# Shaping a minibinder against a DmmA-like domain

The target is the dimethylamine monooxygenase subunit DmmA-like C-terminal domain-containing protein from Bacillaceae.

Target sequence: MTEAVFVPGKRKYVFCSDLEGMKLLFNVIEQVKEEGRPYEIFKIEENQDCLELGELLKKQKMGTHLYVALPYAELEKVRKTAEEIGFTEEETQYIGYGKKVKRIFCCRCHGMNETADVQADILCSQCGLELSISDHYSVFHNAFLGYVSKL

Starting binder: NRSLSREERELRRRIFGIVGRLAKRKFDEETLRYVRSFLRIADQFDAALGAGEEERRFYARFARNYSDRLLEYLKEQPEFDERARRIRNQ

The site centres on the end of a target helix (E83, E84, I85), the following loop (G86, F87, T88) and the acidic E90 and E91. Other target loops contribute R11, K61, M62 and F140. The 90-residue binder meets this surface with helix 3 and part of helix 2.

All structures and outcomes here are computational predictions, not measurements. Each trial edits the parent, meaning the best binder so far, and is compared with it.

## Helices 1 and 2

Trial 1. Would you expect F16K/D46N to help the binder engage the target?

Result: Yes, it is predicted to help, and this variant becomes the parent. Binder positions 16 (helix 1) and 46 (helix 2) have no lasting contact with the target before or after, so contacts do not explain the gain. The edits make the binder more positive, which may suit an acidic site, but neither can be credited alone.

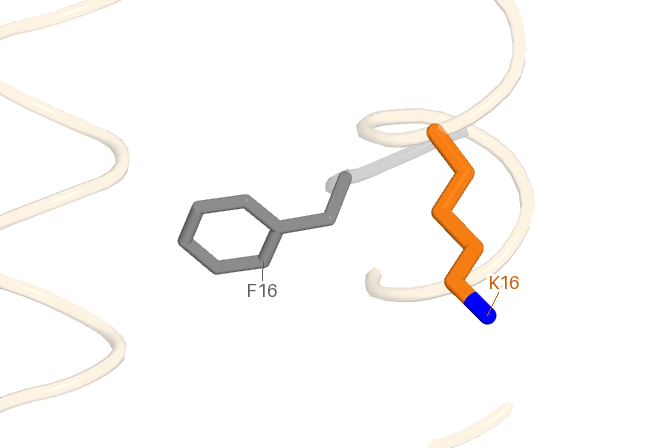
F16K, with the old side chain gray and the new one orange; target residues, blue in close-ups, are too distant to appear here. Each close-up shows one of several predicted models, with close polar atoms joined by dashes; only those that persist from model to model count as bonds in the text.

## Helix 3 along the target

Trial 2. Can you tell whether E55R improves or worsens predicted binding?

Result: Neither; it looks neutral, and the parent stays. Binder E55 rests against target F140, and arginine does the same. Since the charge can be reversed, this contact probably depends little on it.

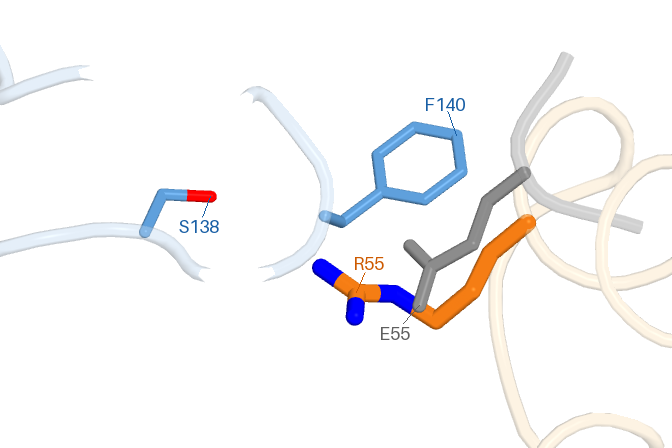
E55R beside target S138 and F140.

Trial 3. Could E55W/R69M boost the binder's predicted affinity?

Result: No, predicted binding falls sharply, and the edits are dropped. In the parent, binder E55 touches target F140, while binder R69 lies against target M62, hydrogen-bonds to the G86 backbone and forms a salt bridge with E91. The variant cannot be placed reliably, so its contacts are unknown. Methionine cannot reproduce arginine's polar bonds, a plausible cause, but the bulky tryptophan may also contribute.

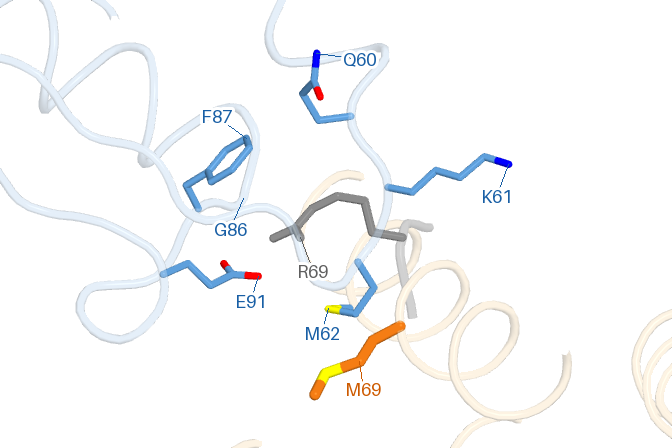
R69M, laid onto the parent's pose, near target M62, G86 and E91.

Trial 4. Would you expect Y73I to help engagement?

Result: No, it is predicted to hinder engagement greatly, and the parent stays. Binder Y73 leans on target M62, whereas isoleucine finds no stable partner and the binder sits differently. A shorter, branched side chain may lack the reach and broad face that the ring offers methionine.

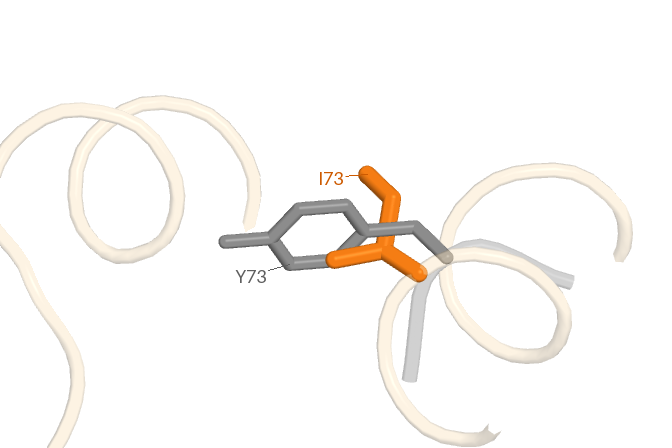
Y73I, with the parent laid onto the variant's pose and no target residue near enough to draw.

Trial 5. Does F58N/R69T improve or worsen modelled binding?

Result: It worsens it by a wide margin, and neither edit is kept. The parent's F58 covers target E84 and F140, and its R69 links target M62, G86 and E91. No trustworthy arrangement emerges for the variant. Small polar replacements probably give up both packing surface and reach to E91. This is another large loss involving binder R69, though again the edits cannot be separated.

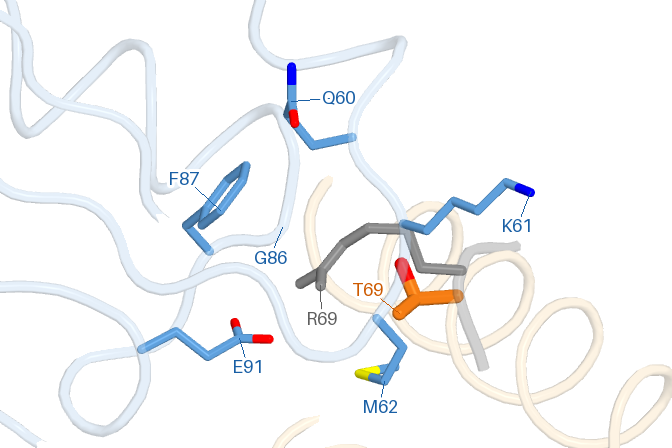
R69T, laid onto the parent's pose, near target M62, G86 and E91.

Trial 6. Could F62R boost predicted affinity?

Result: Yes, computed binding improves, and F62R joins the parent. Binder F62 only lies against target G86. Arginine instead settles against target E83 and E84 and hydrogen-bonds to the E83 backbone, while its own backbone bonds with that of E84. The C-terminal end of a helix exposes carbonyl oxygens, so a positive hydrogen-bond donor probably suits this acidic spot better than a nonpolar ring.

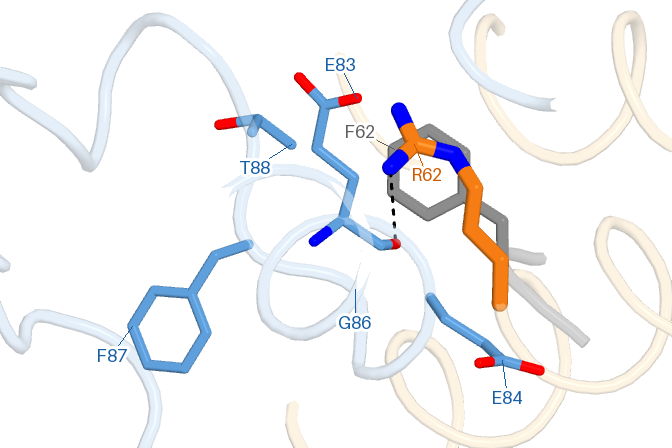
F62R among target E83, E84, G86, F87 and T88.

## The binder's loops

Trial 7. Would you expect F80L to help the binder engage?

Result: No, predicted engagement seems unaffected, so the parent stands. Neither side chain at this binder loop position holds a contact with the target. Binder R62 gains a hydrogen bond to the target F87 backbone, without evident benefit.

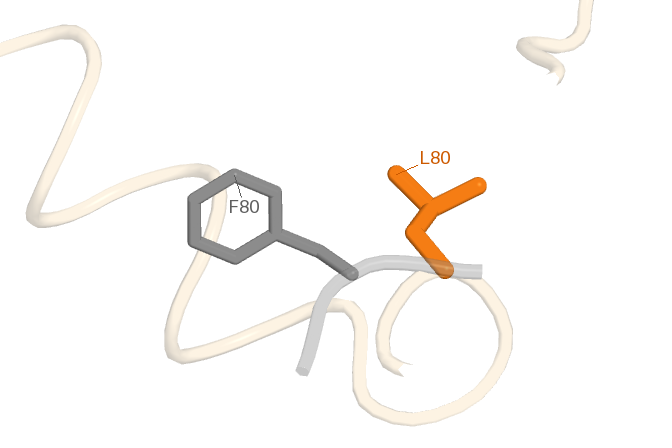
F80L, with no target residue within drawing distance.

Trial 8. Can you tell whether R2P improves or worsens computed binding?

Result: Neither; it looks neutral and is not kept. Proline restricts the backbone, but binder position 2 lies in a terminal loop that engages the target in neither version. Elsewhere, binder R69 stops touching target M62 at no apparent cost.

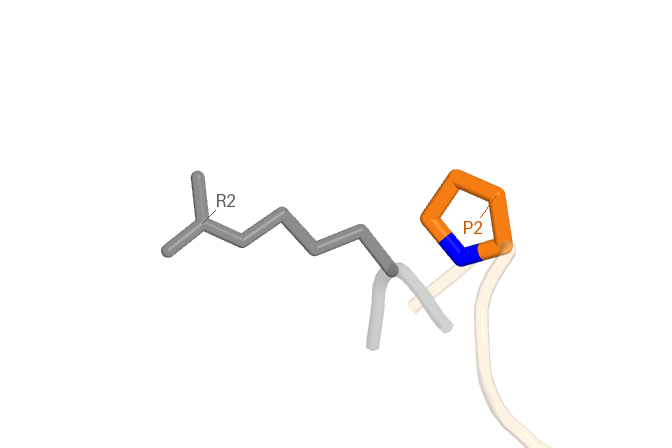
R2P, with no target residue close enough to show.

## The middle and ends of helix 3

Trial 9. Could E55D/Y66R boost modelled affinity?

Result: No, predicted binding stays level, and the parent is retained. Binder Y66 contacts target M62, G86 and T88. Arginine keeps M62, hydrogen-bonds to the G86 backbone and pairs with E91, while binder R62 and R69 gain bonds to the target backbone. Meanwhile, the shorter binder D55 loses target F140, as do binder E54 and F58. Gains and losses may cancel, or both may matter little.

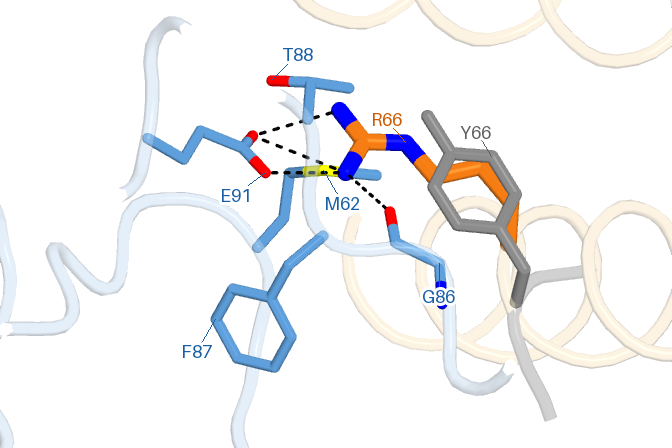
Y66R beside target M62, G86, T88 and E91.

Trial 10. Would you expect E76R to help engagement?

Result: No, modelled engagement seems unchanged, and the edit is set aside. Binder E76 forms a salt bridge with target K61, and arginine puts a like charge there instead. The pair probably contributes little, perhaps because water screens these flexible side chains.

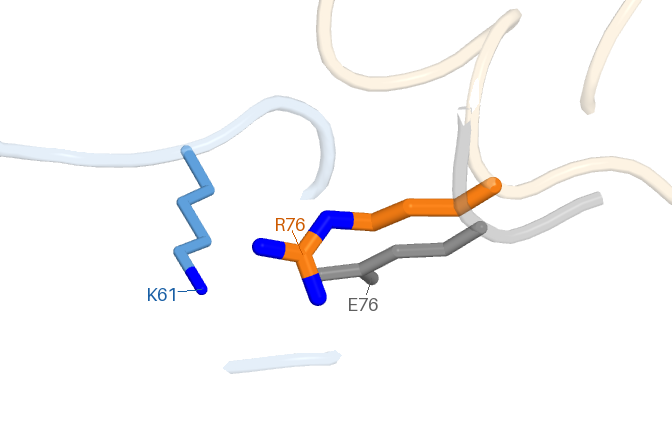
E76R next to target K61.

Trial 11. Does R62Y improve or worsen predicted binding?

Result: It worsens it greatly, so binder R62 stays. Tyrosine rests on target E83 and G86 but lacks the parent's hydrogen bonds to the E83 and E84 backbone. Packing also lapses between binder F58 and target V139, binder R61 and target E84, and binder Y66 and target G86. Both rings tried here trail arginine, suggesting a preference for a flexible, positive donor. The disturbed neighbours may explain why tyrosine costs so much.

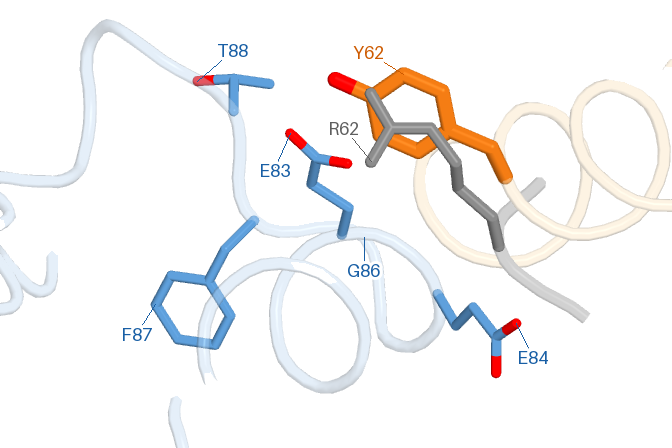
R62Y among target E83, E84, G86, F87 and T88.

## Helix 1

Trial 12. Could the reversal K16F boost predicted affinity?

Result: No, computed binding stays level, and the parent keeps K16. Neither residue has a persistent target contact, although binder R62 again picks up the target F87 backbone. Lysine therefore seems dispensable in this parent. That hints at D46N as the source of the first trial's gain, but D46N is never tested alone.

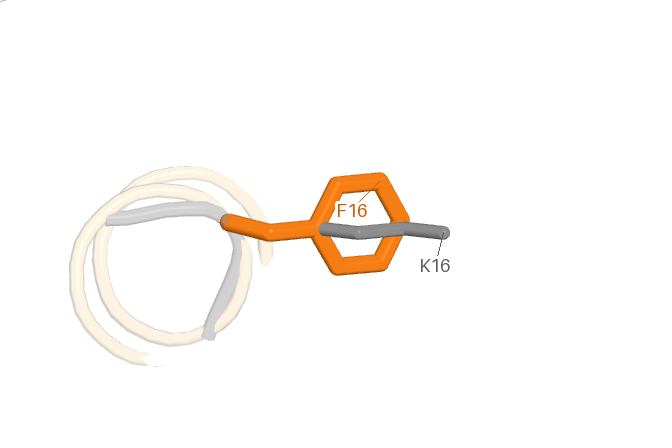
K16F, with no target residue near enough to appear.

## The contact face of helices 2 and 3

Trial 13. Would you expect Y66H to help the binder engage?

Result: No, predicted engagement is about the same, and Y66 stays. Histidine preserves the contacts with target M62 and G86 but not T88, and binder F58 slips off target V139. A smaller ring seems sufficient. Every residue tried at binder position 66 reaches target M62, which may be what counts.

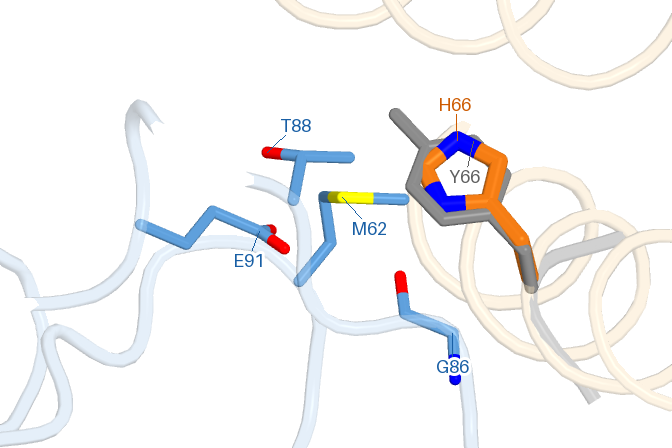
Y66H beside target M62, G86, T88 and E91.

Trial 14. Can you tell whether E55Q improves or worsens modelled binding?

Result: Neither; it looks neutral and is not carried forward. Glutamine touches target F140 as glutamate does, and contact shifts at binder F58, R62 and R69 bring no net change. Negative, positive and neutral side chains thus fare alike at binder position 55.

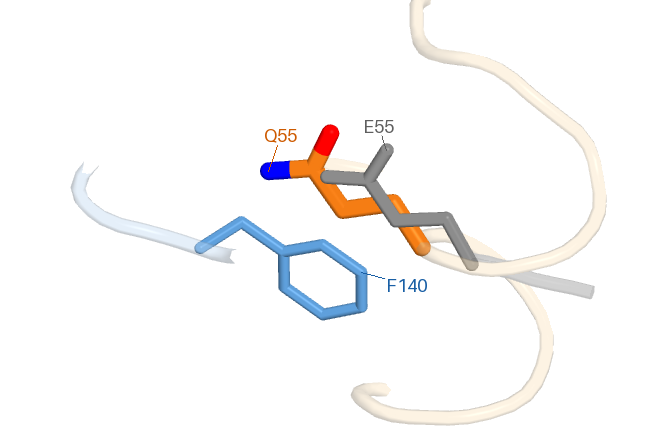
E55Q next to target F140.

Trial 15. Could E76A boost computed affinity?

Result: No, binding is expected to stay level, and the parent remains. Alanine gives up the salt bridge to target K61, while binder R69 shifts its packing from target M62 to K61. Together with E76R, this suggests that the bridge is optional.

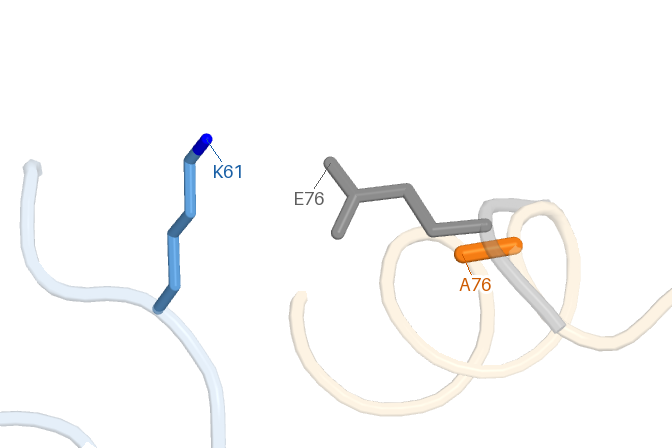
E76A next to target K61.

Trial 16. Would you expect S37N/Y73M to help engagement?

Result: No, it is predicted to hinder engagement, and both edits are dropped. On helix 2, binder S37 only grazes target T88 and E90, whereas asparagine sits against T88 and hydrogen-bonds to E90. Binder M73 still meets target M62.

Elsewhere, binder E30 loses its salt bridge to target R11, and binder R69 its bridge to target E91. Binder E76 and Y66 take up those respective partners. The decline could reflect this reshuffling or the missing ring at binder position 73, and neither edit can be blamed alone.

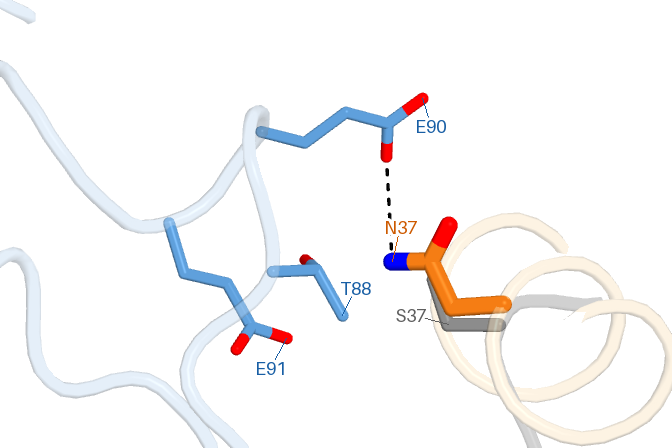
S37N near target T88, E90 and E91.

## The whole interface

The best design is the parent established in trial 6. It carries F16K/D46N/F62R and is predicted to bind far better than the start, with a confidently modelled interface.

Final binder: NRSLSREERELRRRIKGIVGRLAKRKFDEETLRYVRSFLRIADQFNAALGAGEEERRFYARRARNYSDRLLEYLKEQPEFDERARRIRNQ

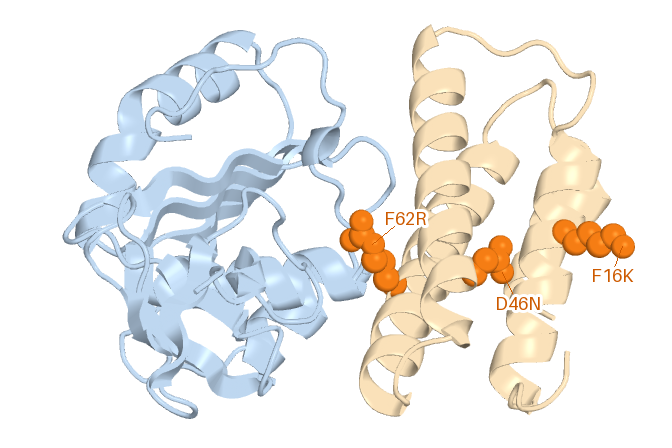
The final complex, with the target pale blue, the binder pale orange and the side chains from F16K/D46N/F62R as orange spheres.

The predictions favor long, positive hydrogen-bond donors facing the target's acidic helix end and adjoining loop. The clearest case is binder R62 against target E83 and E84. Binder R69, reaching target G86 and E91, also looks worth keeping, although it is only ever changed alongside another residue.

They also favor aromatic packing on either side: binder Y73 on target M62 and, less certainly, binder F58 across target K80, E83, E84, V139 and F140. Away from the interface, F16K/D46N is favored as a pair, though K16 appears optional.

Binder positions 55, 66 and 76, and loop positions 2 and 80, accept some variation without predicted gain. The changes to avoid are a ring at binder position 62, isoleucine at 73, and the combinations E55W/R69M, F58N/R69T and S37N/Y73M.